The target is a DUF302 domain-containing protein from Acetatifactor.

Target sequence: MDRLAENQYKLDININQMKKVGFKFDHELEEYVYKFPVYKYNGIPLIFCKLGIDEDTKRIWFNVCDSNNILYSPYYYKEFGKNRIIPQIEKEILKVLNKLKATKVN

Starting nanobody, numbered sequentially along the chain: EVQLVESGGGLVQAGGSLGLSCSASGLTGVFTRSGWYRQAPGKQREFVARIYLLGNTDYADTVKGRFTISRDNAKNTVYLQMNSLKPEDTAVYYCSSPLADNSKYWGQGTLVTVSS

Modelled complex:
């Protein structure tokens, strides 16, 4: 089963629309970012997604990271093996893509 | 401190090929979603190619089929292979990427000149 990856969805909205839906400017990345939890344990968010829109292509990019902004390695590297949390992370990202009305790119 | 360094630029005839490299100095970090951009004299900088963390790629329509972006994580290097070059590809090429510190960096650029 293929992992949900960046650049498979697009969303063409301007900066005012991005701010209205909850994107906030990230000074280190120099981009507007929508941050949301993708995994909670006992109600405590432990894994997050930072999601943005590539200004040039309108394609969605995202990073899956922990609360310290460190990339969540099991999402990205096969040598960390299968992980039961991954399907939950993908489900939450898809929910947000649908909420934002992003469309899949063929 | 942290610097992205492009190399591989030069003069080439139309129809030729050229390979660009982008390396990070002063870091042992991982390139994340990396990109190549170019700026021709008197024009705005434009997107050329992107490679994402999982290896997916995007290209500007003007270079699709001719240019290939790739990444070698072991060498901490991102590449742009440019084939079937045209005079309109003449530009200063820049690489850019957020690195492991989640901050965006730019290189200083490498000049590619394609003569007719």
């Amino acid at each position: 089963m293929d992992r949900l990856a960046e650049n498979q969805y697009k969303l063409d909205i301007n900066i005012n629309q991005m701010k209205k839906v909850g994107f906030k400017f990230d000074h280190e990345l120099e981009e507007y970012v929508y941050k949301f939890p993708v995994y909670k344990y006992n109600g405590i968010p432990l894994i997050f997604c930072k999601l943005g829109i590539d200004e040039d292509t309108k394609r969605i990019w995202f990073n899956v990271c922990d609360s310290n902004n460190i990339l969540y390695s099991p999402y990205y590297y096969k040598e960390f093996g299968k992980n039961r949390i991954i399907p939950q992370i993908e489900k939450e990202i898809l929910k947000v893509l649908n909420k934002l009305k992003a469309t899949k790119v063929n | 401190e942290v610097q992205l360094v492009e190399s591989g630029g030069g003069l080439v005839q139309a129809g030729g090929s050229l390979g660009l490299s982008c390396s990070a100095s002063g870091l042992t970090g991982v390139f994340t979603r990396s990109g190549w951009y170019r700026q021709a004299p008197g024009k705005q900088r434009e997107f050329v190619a992107r490679i994402y963390l999982l290896g997916n790629t995007d290209y500007a329509d003007t270079v699709k089929g001719r240019f290939t972006i790739s990444r070698d994580n072991a060498k901490n290097t991102v590449y742009l292979q440019m084939n079937s070059l045209k005079p309109e590809d003449t530009a200063v090429y820049y690489c850019s990427s957020p690195l492991a510190d989640n901050s965006k960096y730019w290189g200083q650029g490498t000049l590619v000149t394609v003569s007719s």

All structures and binding outcomes described here come from computation, and none has been measured.

The first candidate carries Arg33Leu in the binder's CDR1 and is a far poorer predicted binder than the starting design. Arg33 forms a salt bridge with the target's Glu31 and lies against its Trp61. Leucine offers neither a polar group for the carboxylate nor a flat face for the indole ring, which may be why no reliable complex emerges. The starting design remains the incumbent, the best so far.

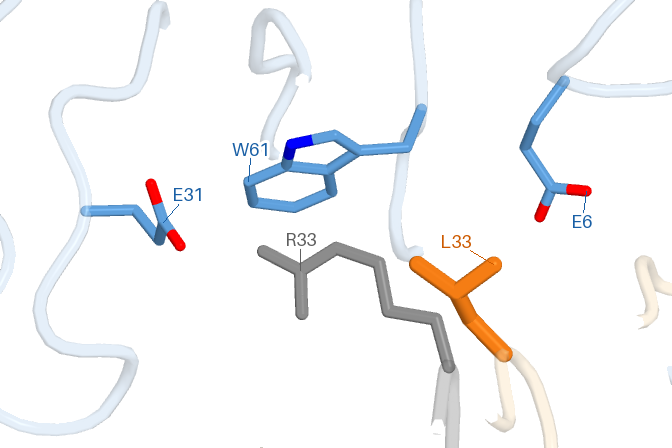
Arg33Leu near target Glu6, Glu31 and Trp61, with the old side chain in gray, the new one in orange and target residues in blue. Each close-up shows one of several predicted models, with close polar atoms joined by dashes; only those that persist from model to model count as bonds in the text.

Ser103Thr, in CDR3, ranks higher and becomes the incumbent. Serine only grazes the target's Glu28, and threonine brushes Leu29 as well. Such faint contacts explain little, though a β-branched side chain might help by restricting the loop's shape.

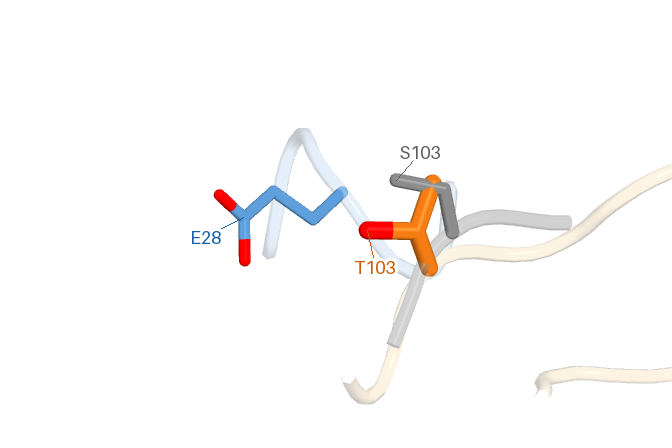
Ser103Thr beside target Glu28.

Combining Arg33Lys with Pro98Asp in CDR3 gives a much poorer predicted binder, with no dependable pose. Lysine keeps the charge of Arg33 but lacks the planar guanidinium group that can lie on the target's Trp61. Aspartate puts a charge where proline rests against the target's hydrophobic Leu29. Either substitution could be responsible, and both are dropped.

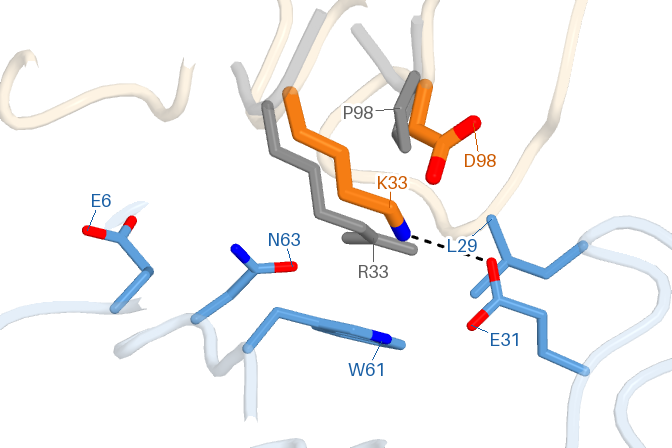
Arg33Lys and Pro98Asp with target Glu6, Leu29, Glu31, Trp61 and Asn63.

A candidate with Arg50Ser and Tyr52His, both in CDR2, ranks far lower and cannot be placed on the target with confidence. In the incumbent, Arg50 pairs with the target's Asp54 and Asp56, while Tyr52 sits against its Glu6 and Asn7. Serine gives up the charge pairing and histidine shrinks the ring, but this candidate cannot separate those effects.

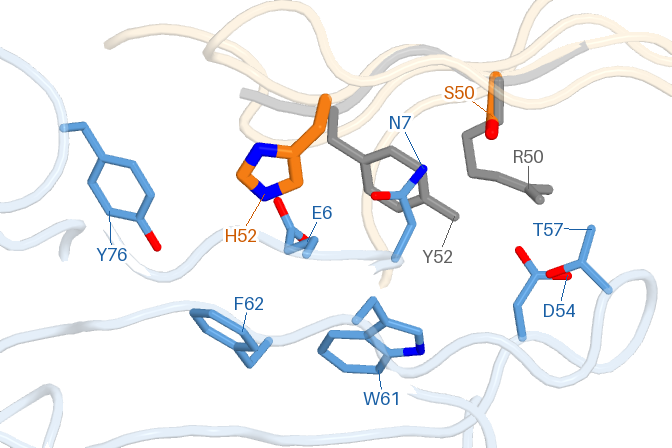
Arg50Ser and Tyr52His, overlaid on the earlier design's pose, with target Glu6, Asn7, Asp54, Thr57 and Trp61 among the residues drawn.

Ala100Thr in CDR3 leaves the ranking about where it is. Alanine only skims target residues Asn69, Ile70 and Leu71, whereas the larger threonine settles against Leu71. Meanwhile the binder's Leu54 loses contact with the target's Arg3, so the gain and loss may cancel. Alanine is retained.

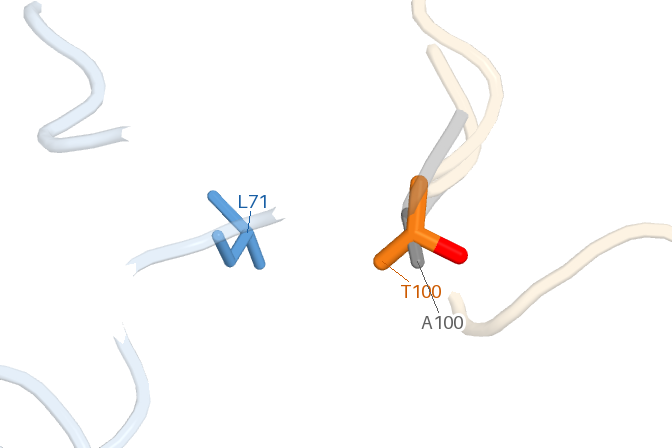
Ala100Thr next to target Leu71.

With Arg33Tyr and Arg50Asn together, the candidate ranks far below the incumbent. Tyrosine still lies against the target's Trp61, and both new side chains hydrogen-bond to its Asp54, but the salt bridges to Glu31, Asp54 and Asp56 are gone. CDR1 gains contacts with the target's Asn63, Tyr76 and Tyr77, while CDR2 loses some with Glu6, Leu71 and Tyr76. Crowding neutral donors onto Asp54 seems a poor exchange for engaging the wider acidic surface, although neither substitution can be blamed individually.

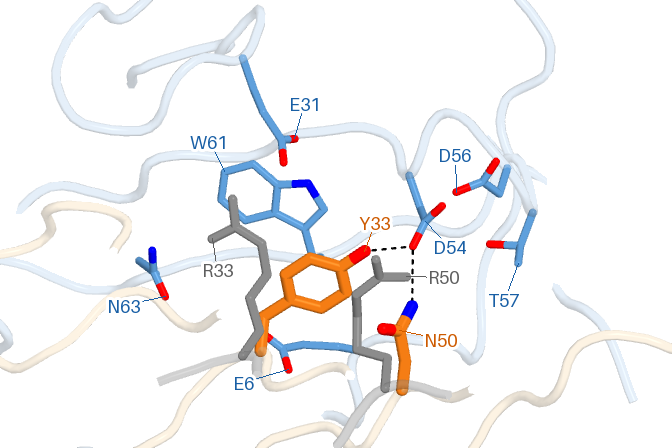
Arg33Tyr and Arg50Asn with target Glu6, Glu31, Asp54, Asp56, Thr57, Trp61 and Asn63.

Asp101Asn, in CDR3, makes no clear difference to predicted binding and is not kept. Aspartate only brushes the target's Glu28 and Asn69, and asparagine only Glu28, so the charge probably matters little at this fringe position. New contacts elsewhere, including a hydrogen bond from the binder's Tyr37 to the target's Asp56, bring no evident benefit.

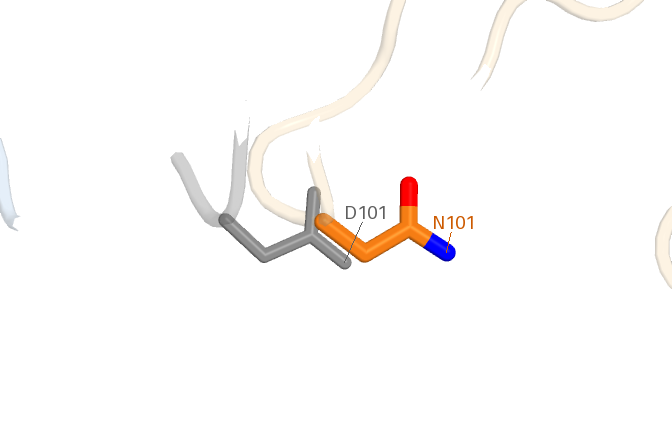
Asp101Asn, with no target residue near enough to be drawn.

Tyr52Leu yields a poorer predicted binder. Like tyrosine, leucine touches the target's Glu6 and Asn7, but other contacts loosen: the binder's Phe47 leaves target Thr57, and the binder's Leu54 leaves target Arg3 and Ala5. A new hydrogen bond from the binder's Trp106 to the target's Glu30 does not compensate. A broad aromatic ring may seat CDR2 better than a branched chain, and Tyr52 stays.

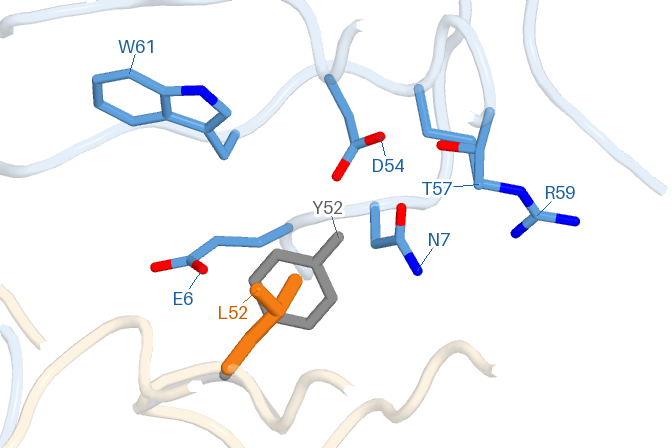
Tyr52Leu with target Glu6, Asn7, Asp54, Thr57, Arg59 and Trp61.

The CDR3 substitution Asn102Asp ranks level with the incumbent. Asparagine hydrogen-bonds to the target's Asn63 and to the backbone of its Asn69. Aspartate exchanges these bonds for a salt bridge with the target's Lys50, but it also comes close to the negatively charged Asp26. The attraction is plausibly offset by that repulsion and the lost bonds, and asparagine is kept.

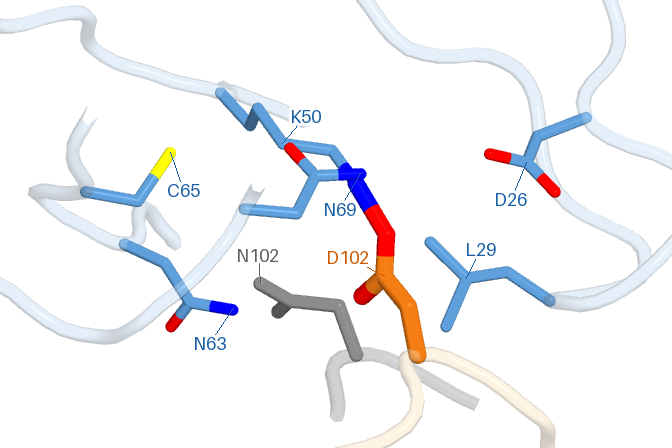
Asn102Asp with target Asp26, Leu29, Lys50, Asn63, Cys65 and Asn69.

Lys104Tyr, also in CDR3, ranks lower. Lysine makes a main-chain hydrogen bond with the backbone of the target's Glu28, lies along Leu29 and forms a salt bridge with Glu31. Tyrosine hardly reaches any of them. Its stiff, bulky ring probably fits badly here, costing the backbone pairing along with the side-chain contacts, and the candidate is discarded.

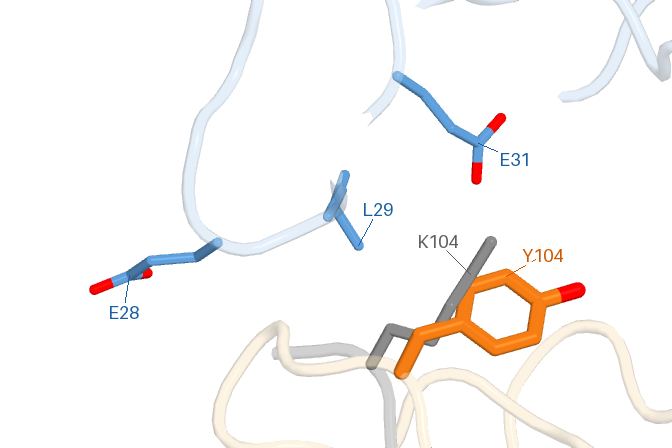
Lys104Tyr beside target Glu28, Leu29 and Glu31.

Arg33Val is a much poorer predicted binder, and no trustworthy pose is found. Valine is short and nonpolar, so it cannot replace arginine's bond to the target's Glu31 and is unlikely to cover much of Trp61. As with leucine, hydrophobicity alone appears insufficient.

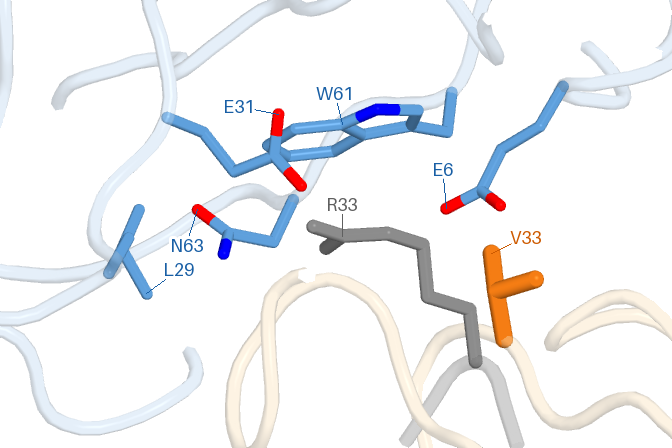
Arg33Val with target Glu6, Leu29, Glu31, Trp61 and Asn63.

Lys104Leu ranks about the same as the incumbent, which keeps its place. Leucine forfeits the salt bridge to the target's Glu31, yet preserves the backbone bond to Glu28 and presses against Leu29 and Glu30. The contrast with tyrosine suggests that the charge is dispensable provided the backbone pairing and close packing survive.

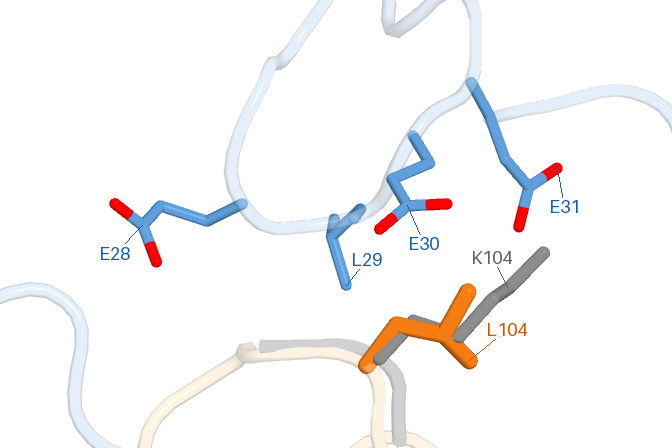
Lys104Leu beside target Glu28, Leu29, Glu30 and Glu31.

Arg33Ser drops far down the ranking and gives no convincing complex. Serine can donate a hydrogen bond, but it is probably too short to reach the target's Glu31 or lie across Trp61 as arginine does. Polarity without size seems no more useful than the aliphatic replacements.

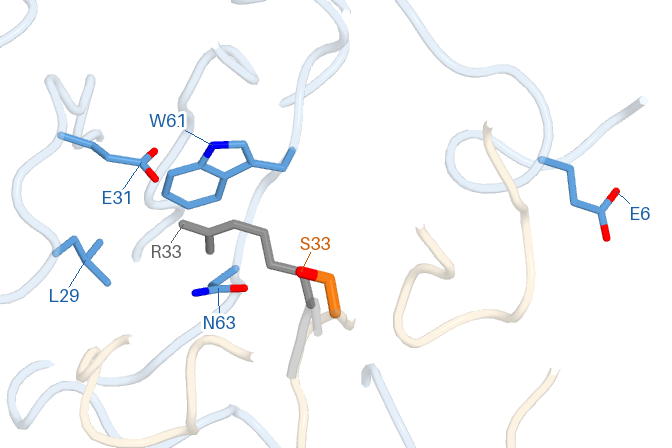
Arg33Ser with target Glu6, Leu29, Glu31, Trp61 and Asn63.

Pairing Asp58Ala in CDR2 with the reversion Thr103Ser produces a poorer predicted binder. Asp58 hydrogen-bonds to the target's Asn7 and forms a salt bridge with its Arg59, and alanine does neither. The binder's Asn56 also loses its bond to Asn7, although Tyr52 gains bonds to target Asp54 and Thr57. Serine gives up the light contact with target Leu29. Because serine has already ranked below threonine at position 103, the decline cannot be assigned to Asp58Ala. Neither substitution is carried forward.

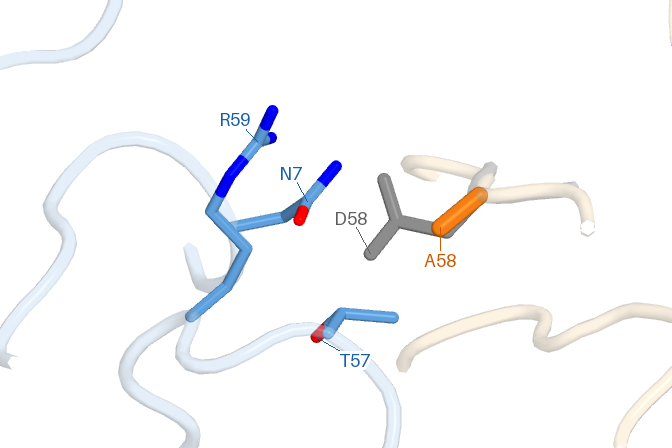
Asp58Ala with target Asn7, Thr57 and Arg59.

Arg50Ser on its own ranks far lower than the incumbent. Where arginine bridges the target's Asp54 and Asp56, serine makes no lasting contact, and the binder's Asn56 loses its hydrogen bond to target Asn7. This substitution alone could therefore account for the poor showing of the earlier pair with Tyr52His. A long, positive side chain appears to be what these aspartates need.

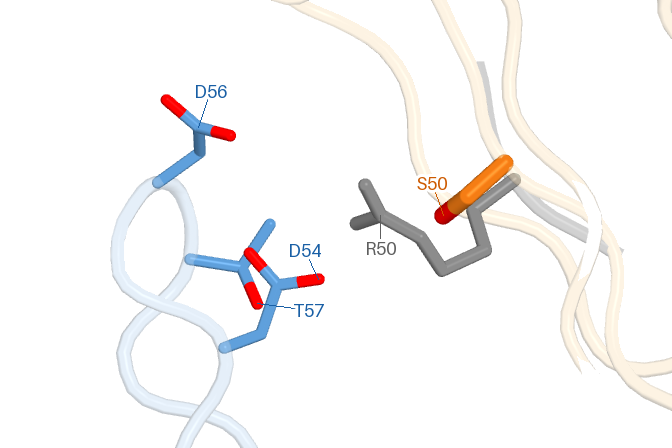
Arg50Ser facing target Asp54, Asp56 and Thr57.

With Tyr52Phe, predicted binding is essentially unchanged. Phenylalanine keeps the packing against the target's Glu6 and Asn7, though the binder's Phe47 and Asn56 lose their contacts with target Thr57 and Asn7, respectively. Set beside the leucine result, this suggests that the ring matters more than the hydroxyl in this pose. The incumbent keeps its tyrosine.

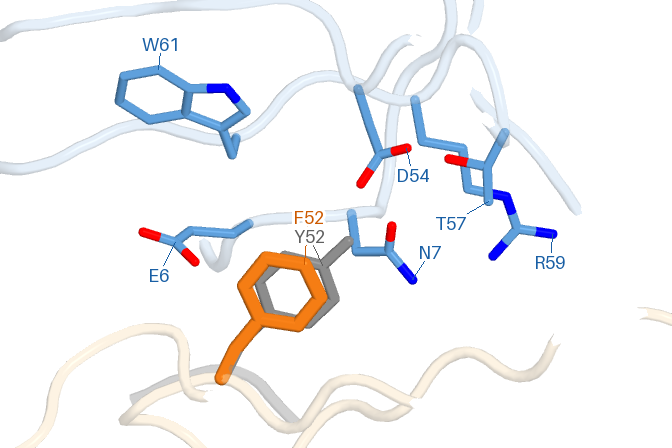
Tyr52Phe with target Glu6, Asn7, Asp54, Thr57, Arg59 and Trp61.

Lys104Arg is a better predicted binder and takes over as the incumbent. Arginine preserves lysine's interactions with the target's Glu28, Leu29 and Glu31, while adding a hydrogen bond to the Leu29 backbone and packing against Glu30. It thus seems to combine the fit of leucine with the charge of lysine. Elsewhere, the binder's Ala100 settles onto target Leu71 and its Trp106 bonds to target Glu30, though its Phe47 slips off target Thr57.

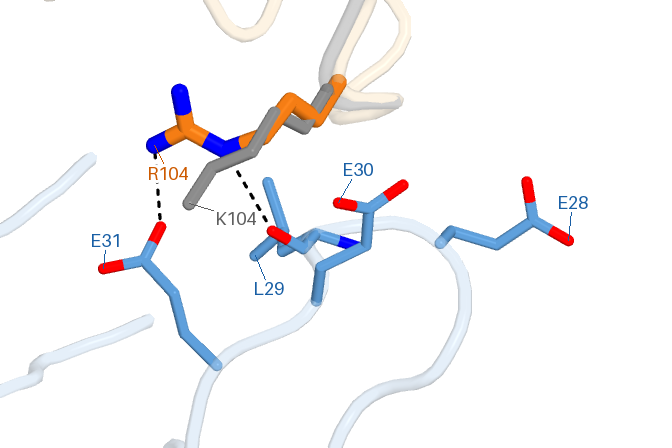
Lys104Arg beside target Glu28, Leu29, Glu30 and Glu31.

Pro98Val ranks below this new incumbent and is set aside. Valine contacts the target's Leu29 just as proline does, but the loop's other interactions change. The binder's Ala100 trades its backbone bond with target Leu71 for one with target Lys50, and the binder's Asn102 loses its bonds to target Asn63 and Asn69. Proline's rigid ring probably helps hold CDR3 in a shape that presents those groups.

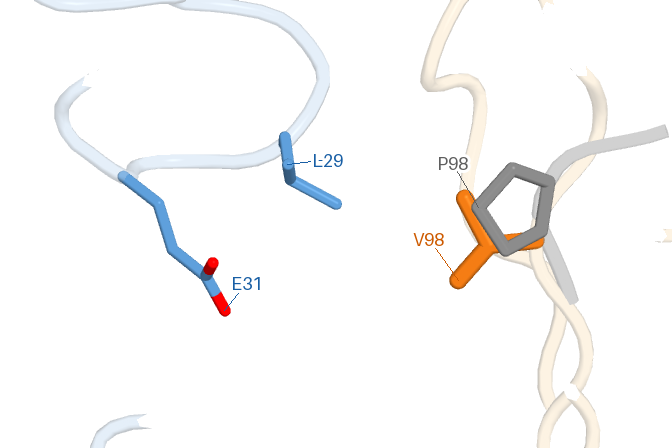
Pro98Val near target Leu29 and Glu31.

Arg33His together with Asp58Ala ranks higher and becomes the incumbent. Histidine replaces the salt bridge to the target's Glu31 with a hydrogen bond and still lies against Trp61, as suits a flat, polar ring. Alanine gives up the bonds to the target's Asn7 and Arg59 but keeps touching its Thr57. The binder's Tyr52 shifts from target Glu6 and Asn7 to pack against and hydrogen-bond with target Asp54. The binder's Phe47 regains target Thr57, and its Leu54 leaves target Tyr76. Tyr52 also bonded to Asp54 in the earlier Asp58Ala candidate, so alanine may permit the shift, but neither substitution is tested alone and the credit belongs to the pair.

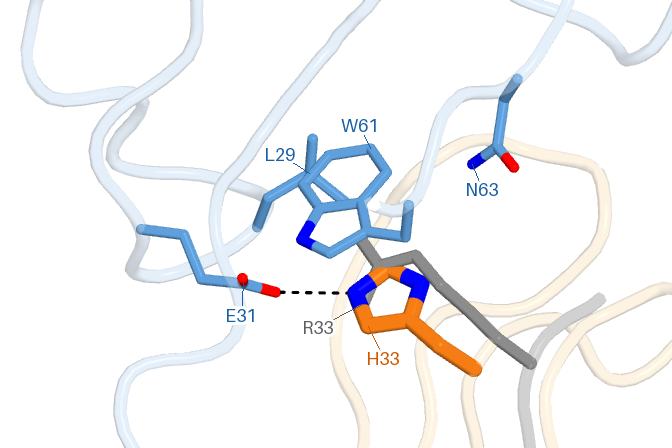
Arg33His with target Leu29, Glu31, Trp61 and Asn63.

This candidate is the best design overall. It carries Arg33His, Asp58Ala, Ser103Thr and Lys104Arg, has a confidently modelled interface, and is a far better predicted binder than the starting nanobody.

Final sequence: EVQLVESGGGLVQAGGSLGLSCSASGLTGVFTHSGWYRQAPGKQREFVARIYLLGNTAYADTVKGRFTISRDNAKNTVYLQMNSLKPEDTAVYYCSSPLADNTRYWGQGTLVTVSS

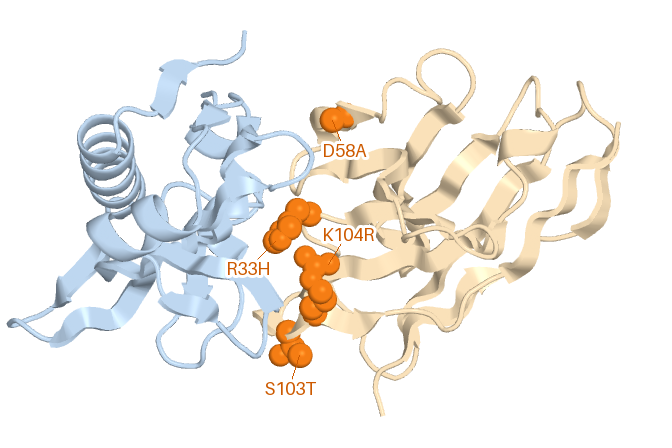
The final complex, with the target in pale blue, the binder in pale orange and the side chains that differ from the start as orange spheres.

The predictions favor a binder that meets this target's acidic residues with well-placed donors while covering the nonpolar surfaces beside them. Binder position 50 calls for arginine, to pair with the target's Asp54 and Asp56. Position 33 favors a flat, polar side chain that can both bond to target Glu31 and lie on Trp61, namely arginine or, alongside Ala58, histidine. Position 52 prefers a large aromatic ring, and in the final model its tyrosine bonds to target Asp54 and Thr57 and packs against Arg59 and Trp61.

In CDR3, the predictions favor arginine at position 104, running along the target from Glu28 to Glu31 with the backbone pairing intact. Proline at 98 and threonine at 103 are preferred, possibly for their effect on loop shape, while positions 100, 101 and 102 tolerate the modest changes tried without gaining from them.

The substitutions to avoid are small or aliphatic residues at 33, serine at 50, leucine at 52, valine at 98 and tyrosine at 104. A new salt bridge is also an uncertain gain when it displaces hydrogen bonds and brings like charges together.